Scientist: The target is an S4 domain protein from Oceanicaulis: MSAHGESMRCDVWLFRARLYKSRGLAGQMIEKGAVRIDRNGQVTRLTKPAAPVRPGDCLVIRRDADPLRLTVRALPERRGPAPEAQSCYSLETE

The starting binder is a nanobody, numbered sequentially along its chain rather than by an antibody scheme: DVQLVESGGGLVQAGGSLRLSCAASGFTFSETLMYWGRQAPGKGREWVSGIYADGVTPYYASSVKGRFTISRDNAKNTLYLQMNNLKPEDTALYYCATLLYSDGSPPDLKKYWGQGTQVTVSS

Folding the sequences together gives this model.
């Protein structure tokens, strides 16, 4: 994983996965504490847009009253069409 | 005018089966991730299963894997959930759902779901 399992900035990943319309908005929401990460059972609130995201990370994104929980499946090299972007994550139960 | 209309719920004994359907309209169904969620009385919503637009790659919550099968018919704009070996803890309001950008400026990603169909599993 780590040798060829690269990480990606959280703001870039959120933008490319089409969870936010712009990288700037993604960064602002991270700085406001809207994104938490569950990594190996350790849940932390991200505060820096550059925080690394890796495949297998579970993200909790609070965009409204109904948060979105997802697992990172891929680190896309671009913001592609919606089907491509959606394949980069899977939705999770609580 | 996104519409998601679920059907096929009912009362069933433990060990039984039900097949849920979700008729979708008002968006490009064939290009959109679709999923089923459920909400038991007095509890939060949980995601049950999803299926990517290609119709081939399903995803399941661990609590339902091996028992539930999600499928879609893009020609009919219909999502399905085959539920086998039902247990009392599967009792819930089941709803289909999707994520779509609103047409605002800036556009915002929103969850859409139907009113749901009740599944009640007696022990």
């Amino acid at each position: 994983m780590s040798a060829h399992g690269e990480s990606m900035r959280c703001d870039v990943w959120l933008f490319r996965a089409r969870l936010y319309k712009s990288r700037g908005l993604a960064g602002q929401m991270i700085e406001k504490g809207a994104v938490r990460i569950d990594r190996n059972g350790q849940v932390t609130r991200l505060t820096k847009p550059a925080a690394p995201v890796r495949p297998g990370d579970c993200l909790v994104i609070r965009r409204d009253a109904d948060p979105l929980r997802l697992t990172v499946r891929a680190l896309p090299e671009r913001r592609g069409p919606a089907p491509e972007a959606q394949s980069c994550y899977s939705l999770e139960t609580e | 005018d996104v519409q998601l209309v679920e059907s096929g719920g009912g009362l069933v004994q433990a060990g039984g089966s039900l097949r849920l359907s979700c008729a979708a309209s008002g968006f490009t169904f064939s290009e959109t991730l679709m999923y089923w969620g459920r909400q038991a009385p007095g509890k939060g919503r949980e995601w049950v299963s999803g299926i990517y637009a290609d119709g081939v790659t399903p995803y399941y919550a661990s609590s339902v894997k091996g028992r539930f099968t999600i499928s879609r018919d893009n020609a009919k704009n219909t999502l399905y959930l085959q539920m086998n070996n039902l247990k009392p803890e599967d009792t819930a309001l089941y709803y289909c759902a999707t994520l779509l950008y609103s047409d605002g400026s800036p556009p915002d990603l929103k969850k859409y779901w139907g009113q749901g169909t009740q599944v009640t599993v007696s022990s």

Where is the site?

Colleague: It spans target residues 18 to 29, 61 to 73 and 82 to 94, though the starting nanobody has no reliable placement. These structures and binding effects are model predictions, and experiments might disagree.

Scientist: What is the expected effect of T32Y, in CDR1?

Colleague: It is expected to enhance binding greatly. The nanobody now has a credible pose, with its Tyr32 against target Ala82. The ring probably reaches a surface that threonine cannot. This candidate becomes the reference, the design that further substitutions build on and are compared with.

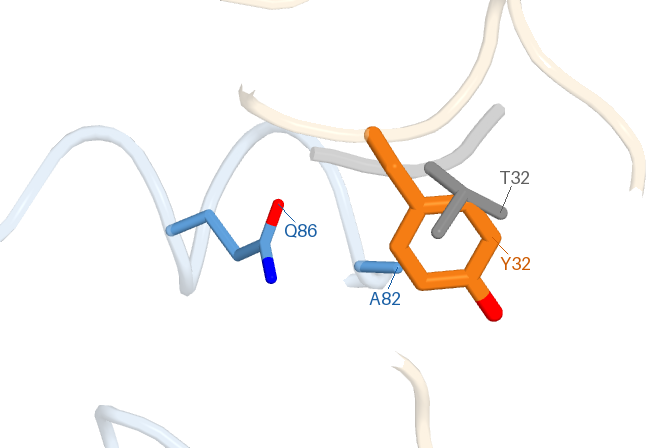
T32Y near target Ala82 and Gln86, with the old side chain gray, the new one orange and target residues blue. Only one of the repeated predictions is pictured each time, with dashes for its possible hydrogen bonds; the text counts only contacts that most of the models share.

Scientist: Does P107I, in CDR3, improve complementarity?

Colleague: No, predicted binding is about unchanged. Proline touches target Tyr20, Ile61, Arg63 and Leu68, while isoleucine keeps only Arg63. A new salt bridge from binder Asp108 to target Arg79 may compensate. The reference keeps proline.

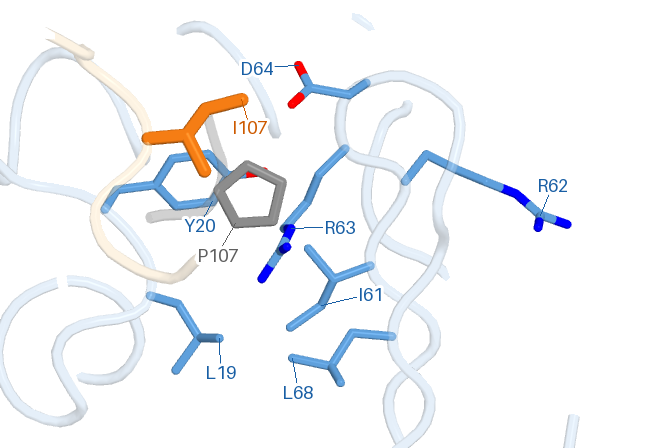
P107I among target Tyr20, Ile61, Arg63 and Leu68.

Scientist: Can L33T, in CDR1, be regarded as beneficial?

Colleague: Yes, the predicted benefit is large. Leucine rests against target Gln86 and Leu91. Threonine gives up that packing, but keeps the backbone hydrogen bond to Gln86 and adds one through its hydroxyl. A small polar group seems to suit this amide neighbour. L33T joins the reference.

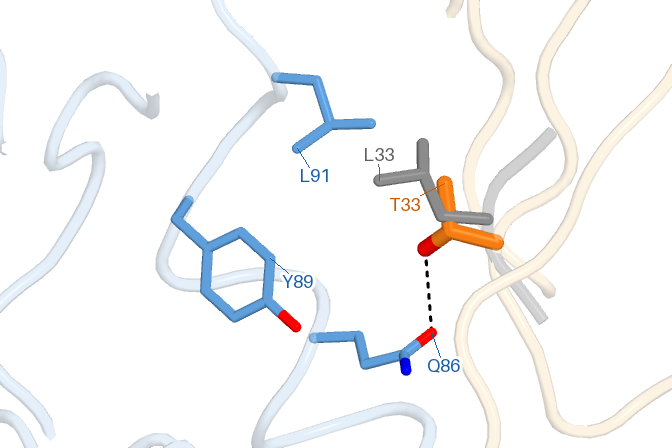
L33T beside target Gln86, Tyr89 and Leu91.

Scientist: Would Y32K, back in CDR1, make a stronger or weaker candidate?

Colleague: Much weaker, the model suggests. The ring that lies on target Ala82 is gone, and the nanobody can no longer be placed with confidence. A flexible, charged lysine is probably a poor cover for alanine's methyl group.

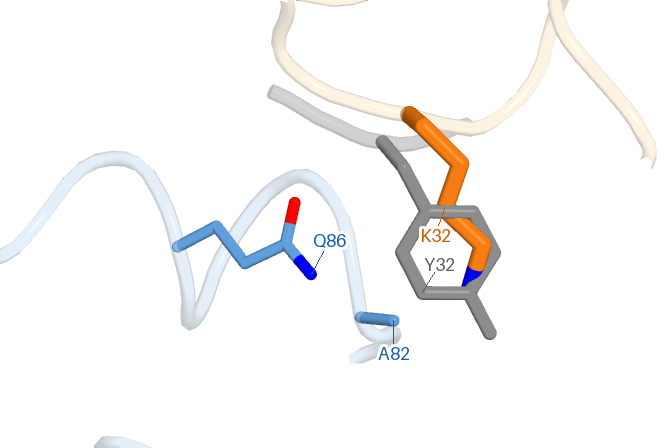
Y32K near target Ala82 and Gln86.

Scientist: Tighter or looser binding after Y35W, in CDR1?

Colleague: Far looser, by prediction. Both rings touch target Leu91, but binder Tyr52 and Tyr59 lose their hydrogen bonds to the backbone of target Tyr89 and Leu91. The bulkier indole may push CDR2 off that strand.

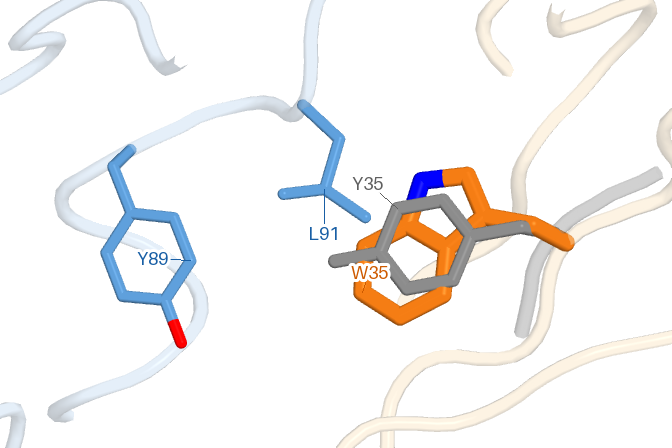
Y35W beside target Tyr89 and Leu91.

Scientist: Is Y52M, in CDR2, a help, a hindrance or neither?

Colleague: A major predicted hindrance. Methionine still meets target Ser87, but has no hydroxyl to reproduce tyrosine's hydrogen bond to the backbone of target Tyr89. Packing alone appears insufficient here.

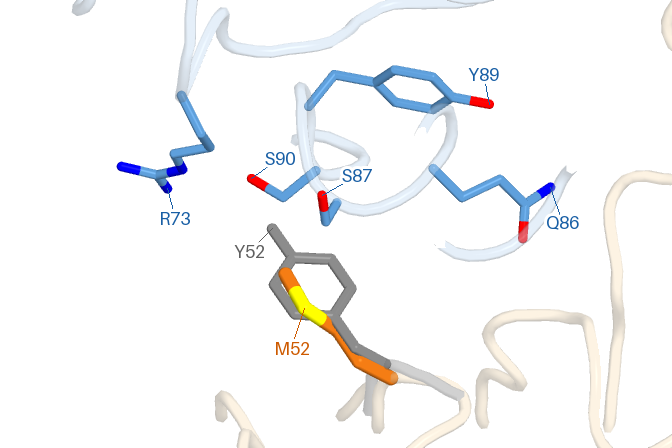
Y52M near target Ser87 and Tyr89.

Scientist: What effect is expected from Y32Q, in CDR1?

Colleague: It is expected to diminish binding sharply. Glutamine trades packing on target Ala82 for a hydrogen bond to target Gln86. Binder Leu99 loses its own bond to Gln86, and binder Tyr101 leaves Ala82 for new contacts around target Tyr20. As with lysine and threonine, a polar side chain seems no replacement for the ring.

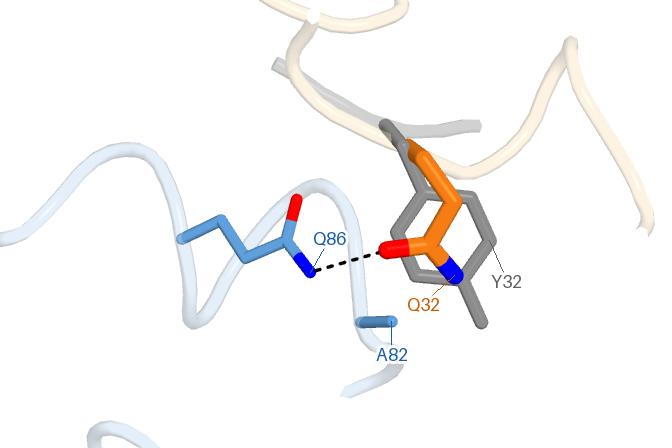
Y32Q near target Ala82 and Gln86.

Scientist: Does Y35R, in CDR1, improve the fit?

Colleague: No, modelled binding is far worse. Arginine still touches target Leu91, yet binder Tyr59 loses its hydrogen bond there, and binder Tyr59 and Ala61 both part from target Thr93. Like tryptophan, it may unsettle its neighbours along the strand.

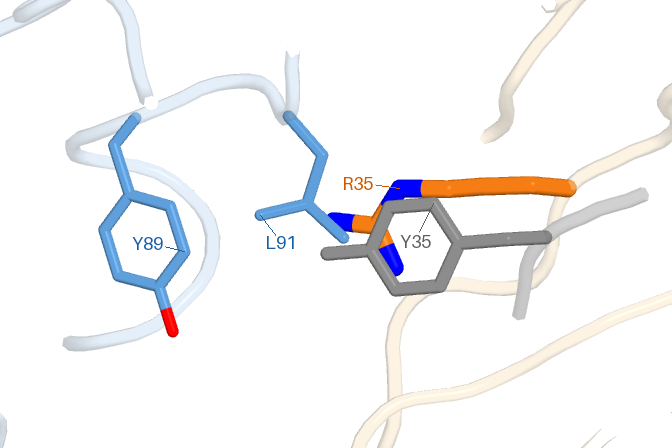
Y35R beside target Tyr89 and Leu91.

Scientist: Is K111W, in CDR3, beneficial for engaging the target?

Colleague: No, it is predicted to be highly detrimental. Lysine forms a salt bridge with target Asp66, whereas tryptophan leaves no dependable pose. Lost charge, added bulk or both could be responsible.

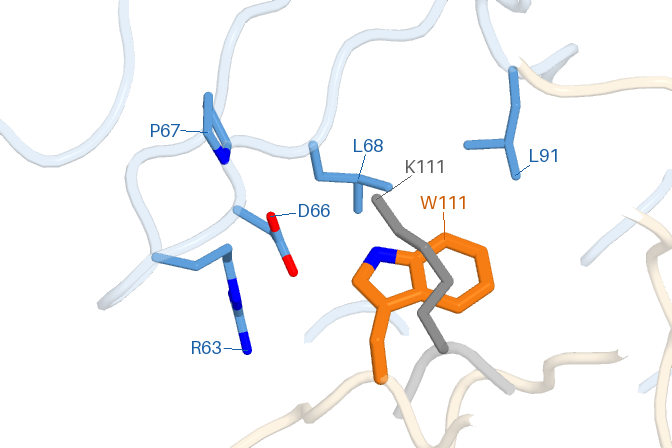
K111W among target Arg63, Asp66 and Leu68.

Scientist: Is the candidate with Y59R, in CDR2, stronger or weaker?

Colleague: Weaker, according to the model. Tyrosine lies against target Ser90 and Thr93 and hydrogen-bonds to the backbone of target Leu91. Arginine instead sits by target Arg73, where like charges probably repel.

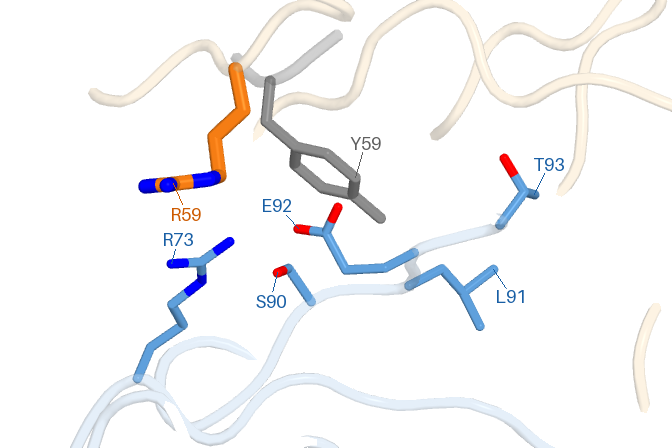
Y59R near target Arg73, Ser90, Leu91 and Thr93.

Scientist: Tighter or looser after K110D, in CDR3?

Colleague: Looser, as computed. Lysine only grazes target Arg63, while aspartate forms a salt bridge with it, and binder Asp103 gains another with target Lys21. These contacts look favorable and do not explain the result.

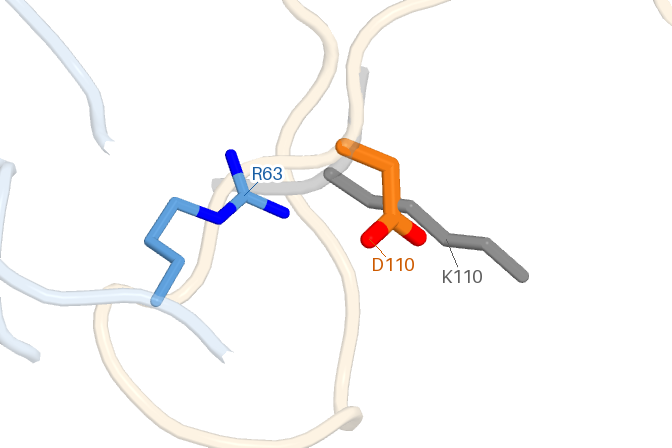
K110D beside target Arg63.

Scientist: What is your verdict on Y59E, in CDR2?

Colleague: A large predicted hindrance. Tyrosine's contacts along target Ser90 to Thr93 give way to an uncertain pose. Since both charges fare poorly here, the ring and its hydroxyl are probably what matter.

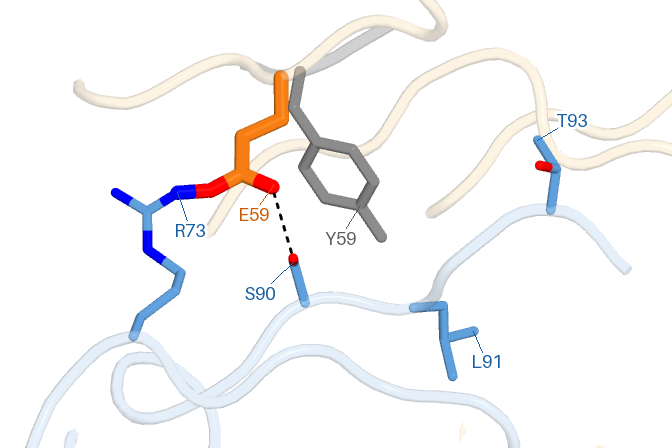
Y59E near target Arg73, Ser90, Leu91 and Thr93.

Scientist: What should we expect from D108N, in CDR3?

Colleague: It is expected to enhance binding. Asparagine retains aspartate's packing against target Tyr20 and Lys21 and adds a hydrogen bond to the Lys21 backbone, while its own backbone pairs with that of target Leu19. An amide can donate hydrogen bonds where a carboxylate cannot, which may explain the gain. Nearby, binder Pro106 reaches target Met29, and the backbone of binder Pro107 bonds to target Arg63. D108N joins the reference.

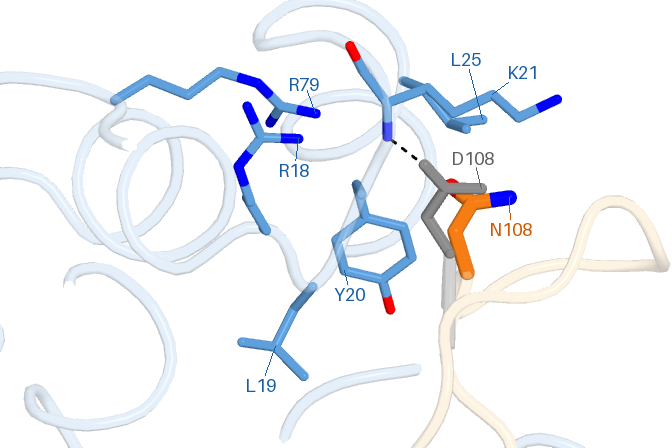
D108N beside target Leu19, Tyr20 and Lys21.

Scientist: Does L99M, in CDR3, improve complementarity?

Colleague: No, predicted binding worsens. Methionine preserves leucine's backbone hydrogen bond to target Gln86 and contact with target Leu91, and also reaches target Tyr89. However, binder Tyr52 loses a bond to target Ser87, and packing on target Pro83 and Met29 changes. The longer chain may shift how the nanobody sits.

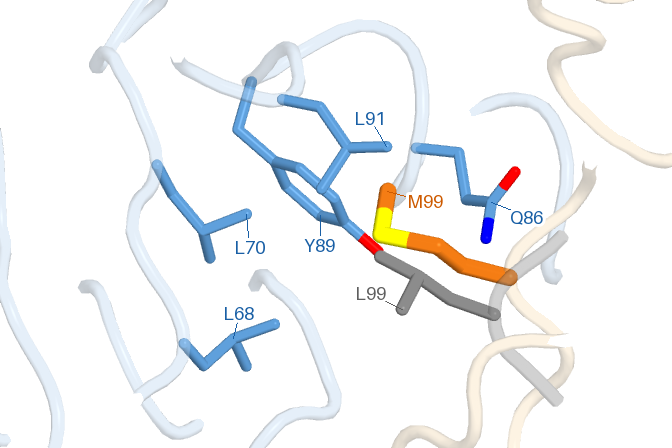
L99M among target Gln86, Tyr89 and Leu91.

Scientist: Can P106I, in CDR3, be called beneficial?

Colleague: No, it is modelled as detrimental. Proline nestles against target Tyr20, Leu25 and Met29, while isoleucine meets only Tyr20. Binder Pro107 also loses its bond to target Arg63, so proline's rigid ring may help shape the loop.

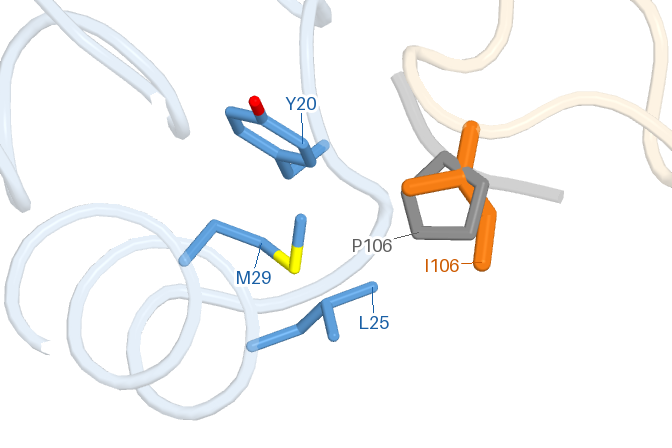
P106I beside target Tyr20, Leu25 and Met29.

Scientist: Would K111Y, in CDR3, be stronger or weaker?

Colleague: Weaker, the prediction suggests. Lysine touches target Leu68 and pairs with target Asp66. Tyrosine spreads over target Arg63, Leu68 and Leu91 but forfeits the salt bridge. Taken with tryptophan, this suggests that charge is worth more here than aromatic packing.

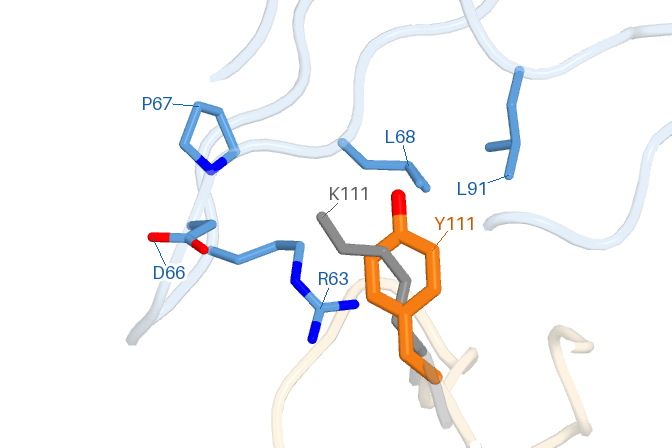
K111Y among target Arg63, Asp66, Leu68 and Leu91.

Scientist: Tighter or looser after L99V, in CDR3?

Colleague: Much looser in the model. The backbone bond to target Gln86 survives, but valine seems too short to reach target Leu91 as leucine does. Binder Ser62 also loses its hydrogen bonds to target Glu94.

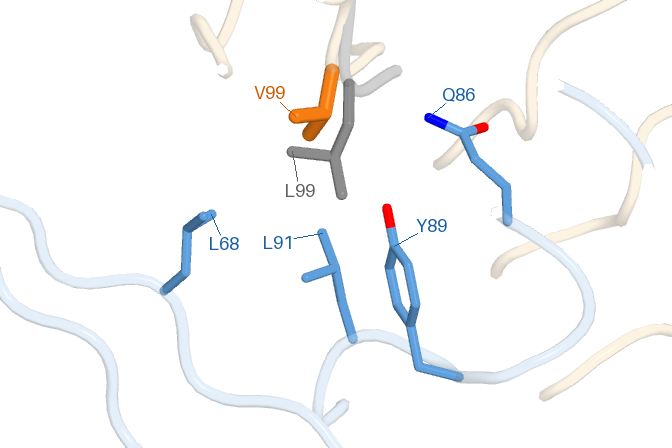
L99V near target Gln86 and Leu91.

Scientist: Which candidate is best overall?

Colleague: The one carrying T32Y, L33T and D108N, which has a confident pose and far better predicted binding than the start: DVQLVESGGGLVQAGGSLRLSCAASGFTFSEYTMYWGRQAPGKGREWVSGIYADGVTPYYASSVKGRFTISRDNAKNTLYLQMNNLKPEDTALYYCATLLYSDGSPPNLKKYWGQGTQVTVSS

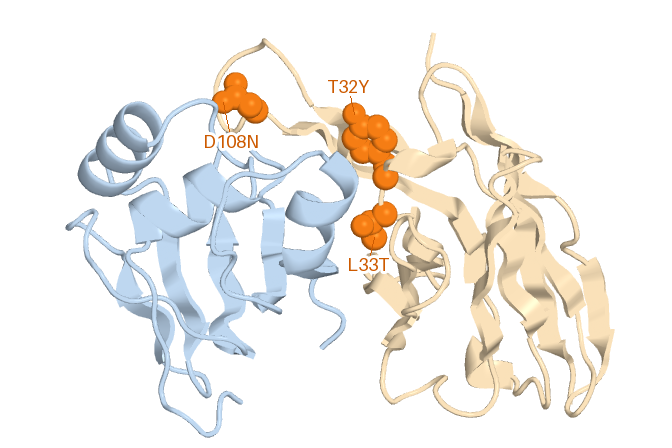
The final complex, with the target pale blue, the binder pale orange and the side chains changed by T32Y, L33T and D108N as orange spheres.

Scientist: So what does this target want from a binder?

Colleague: The predictions favor well-sized packing groups and hydrogen bonds to the target's backbone. In CDR1, that means a ring at 32 over target Ala82, a small polar residue at 33 beside target Gln86, and tyrosine at 35 against target Leu91. In CDR2, tyrosines at 52 and 59 bond along the target's strand.

In CDR3, they favor leucine at 99 for target Leu91, proline at 106 for the hydrophobic patch around target Tyr20, an amide at 108 for the neighbouring target backbone, and lysine at 111 for target Asp66. Binder position 107 tolerates isoleucine.

They argue against replacing those binder tyrosines, resizing Leu99, putting aspartate at 110 or exchanging Lys111 for an aromatic residue, even when the substitution offers an attractive new contact.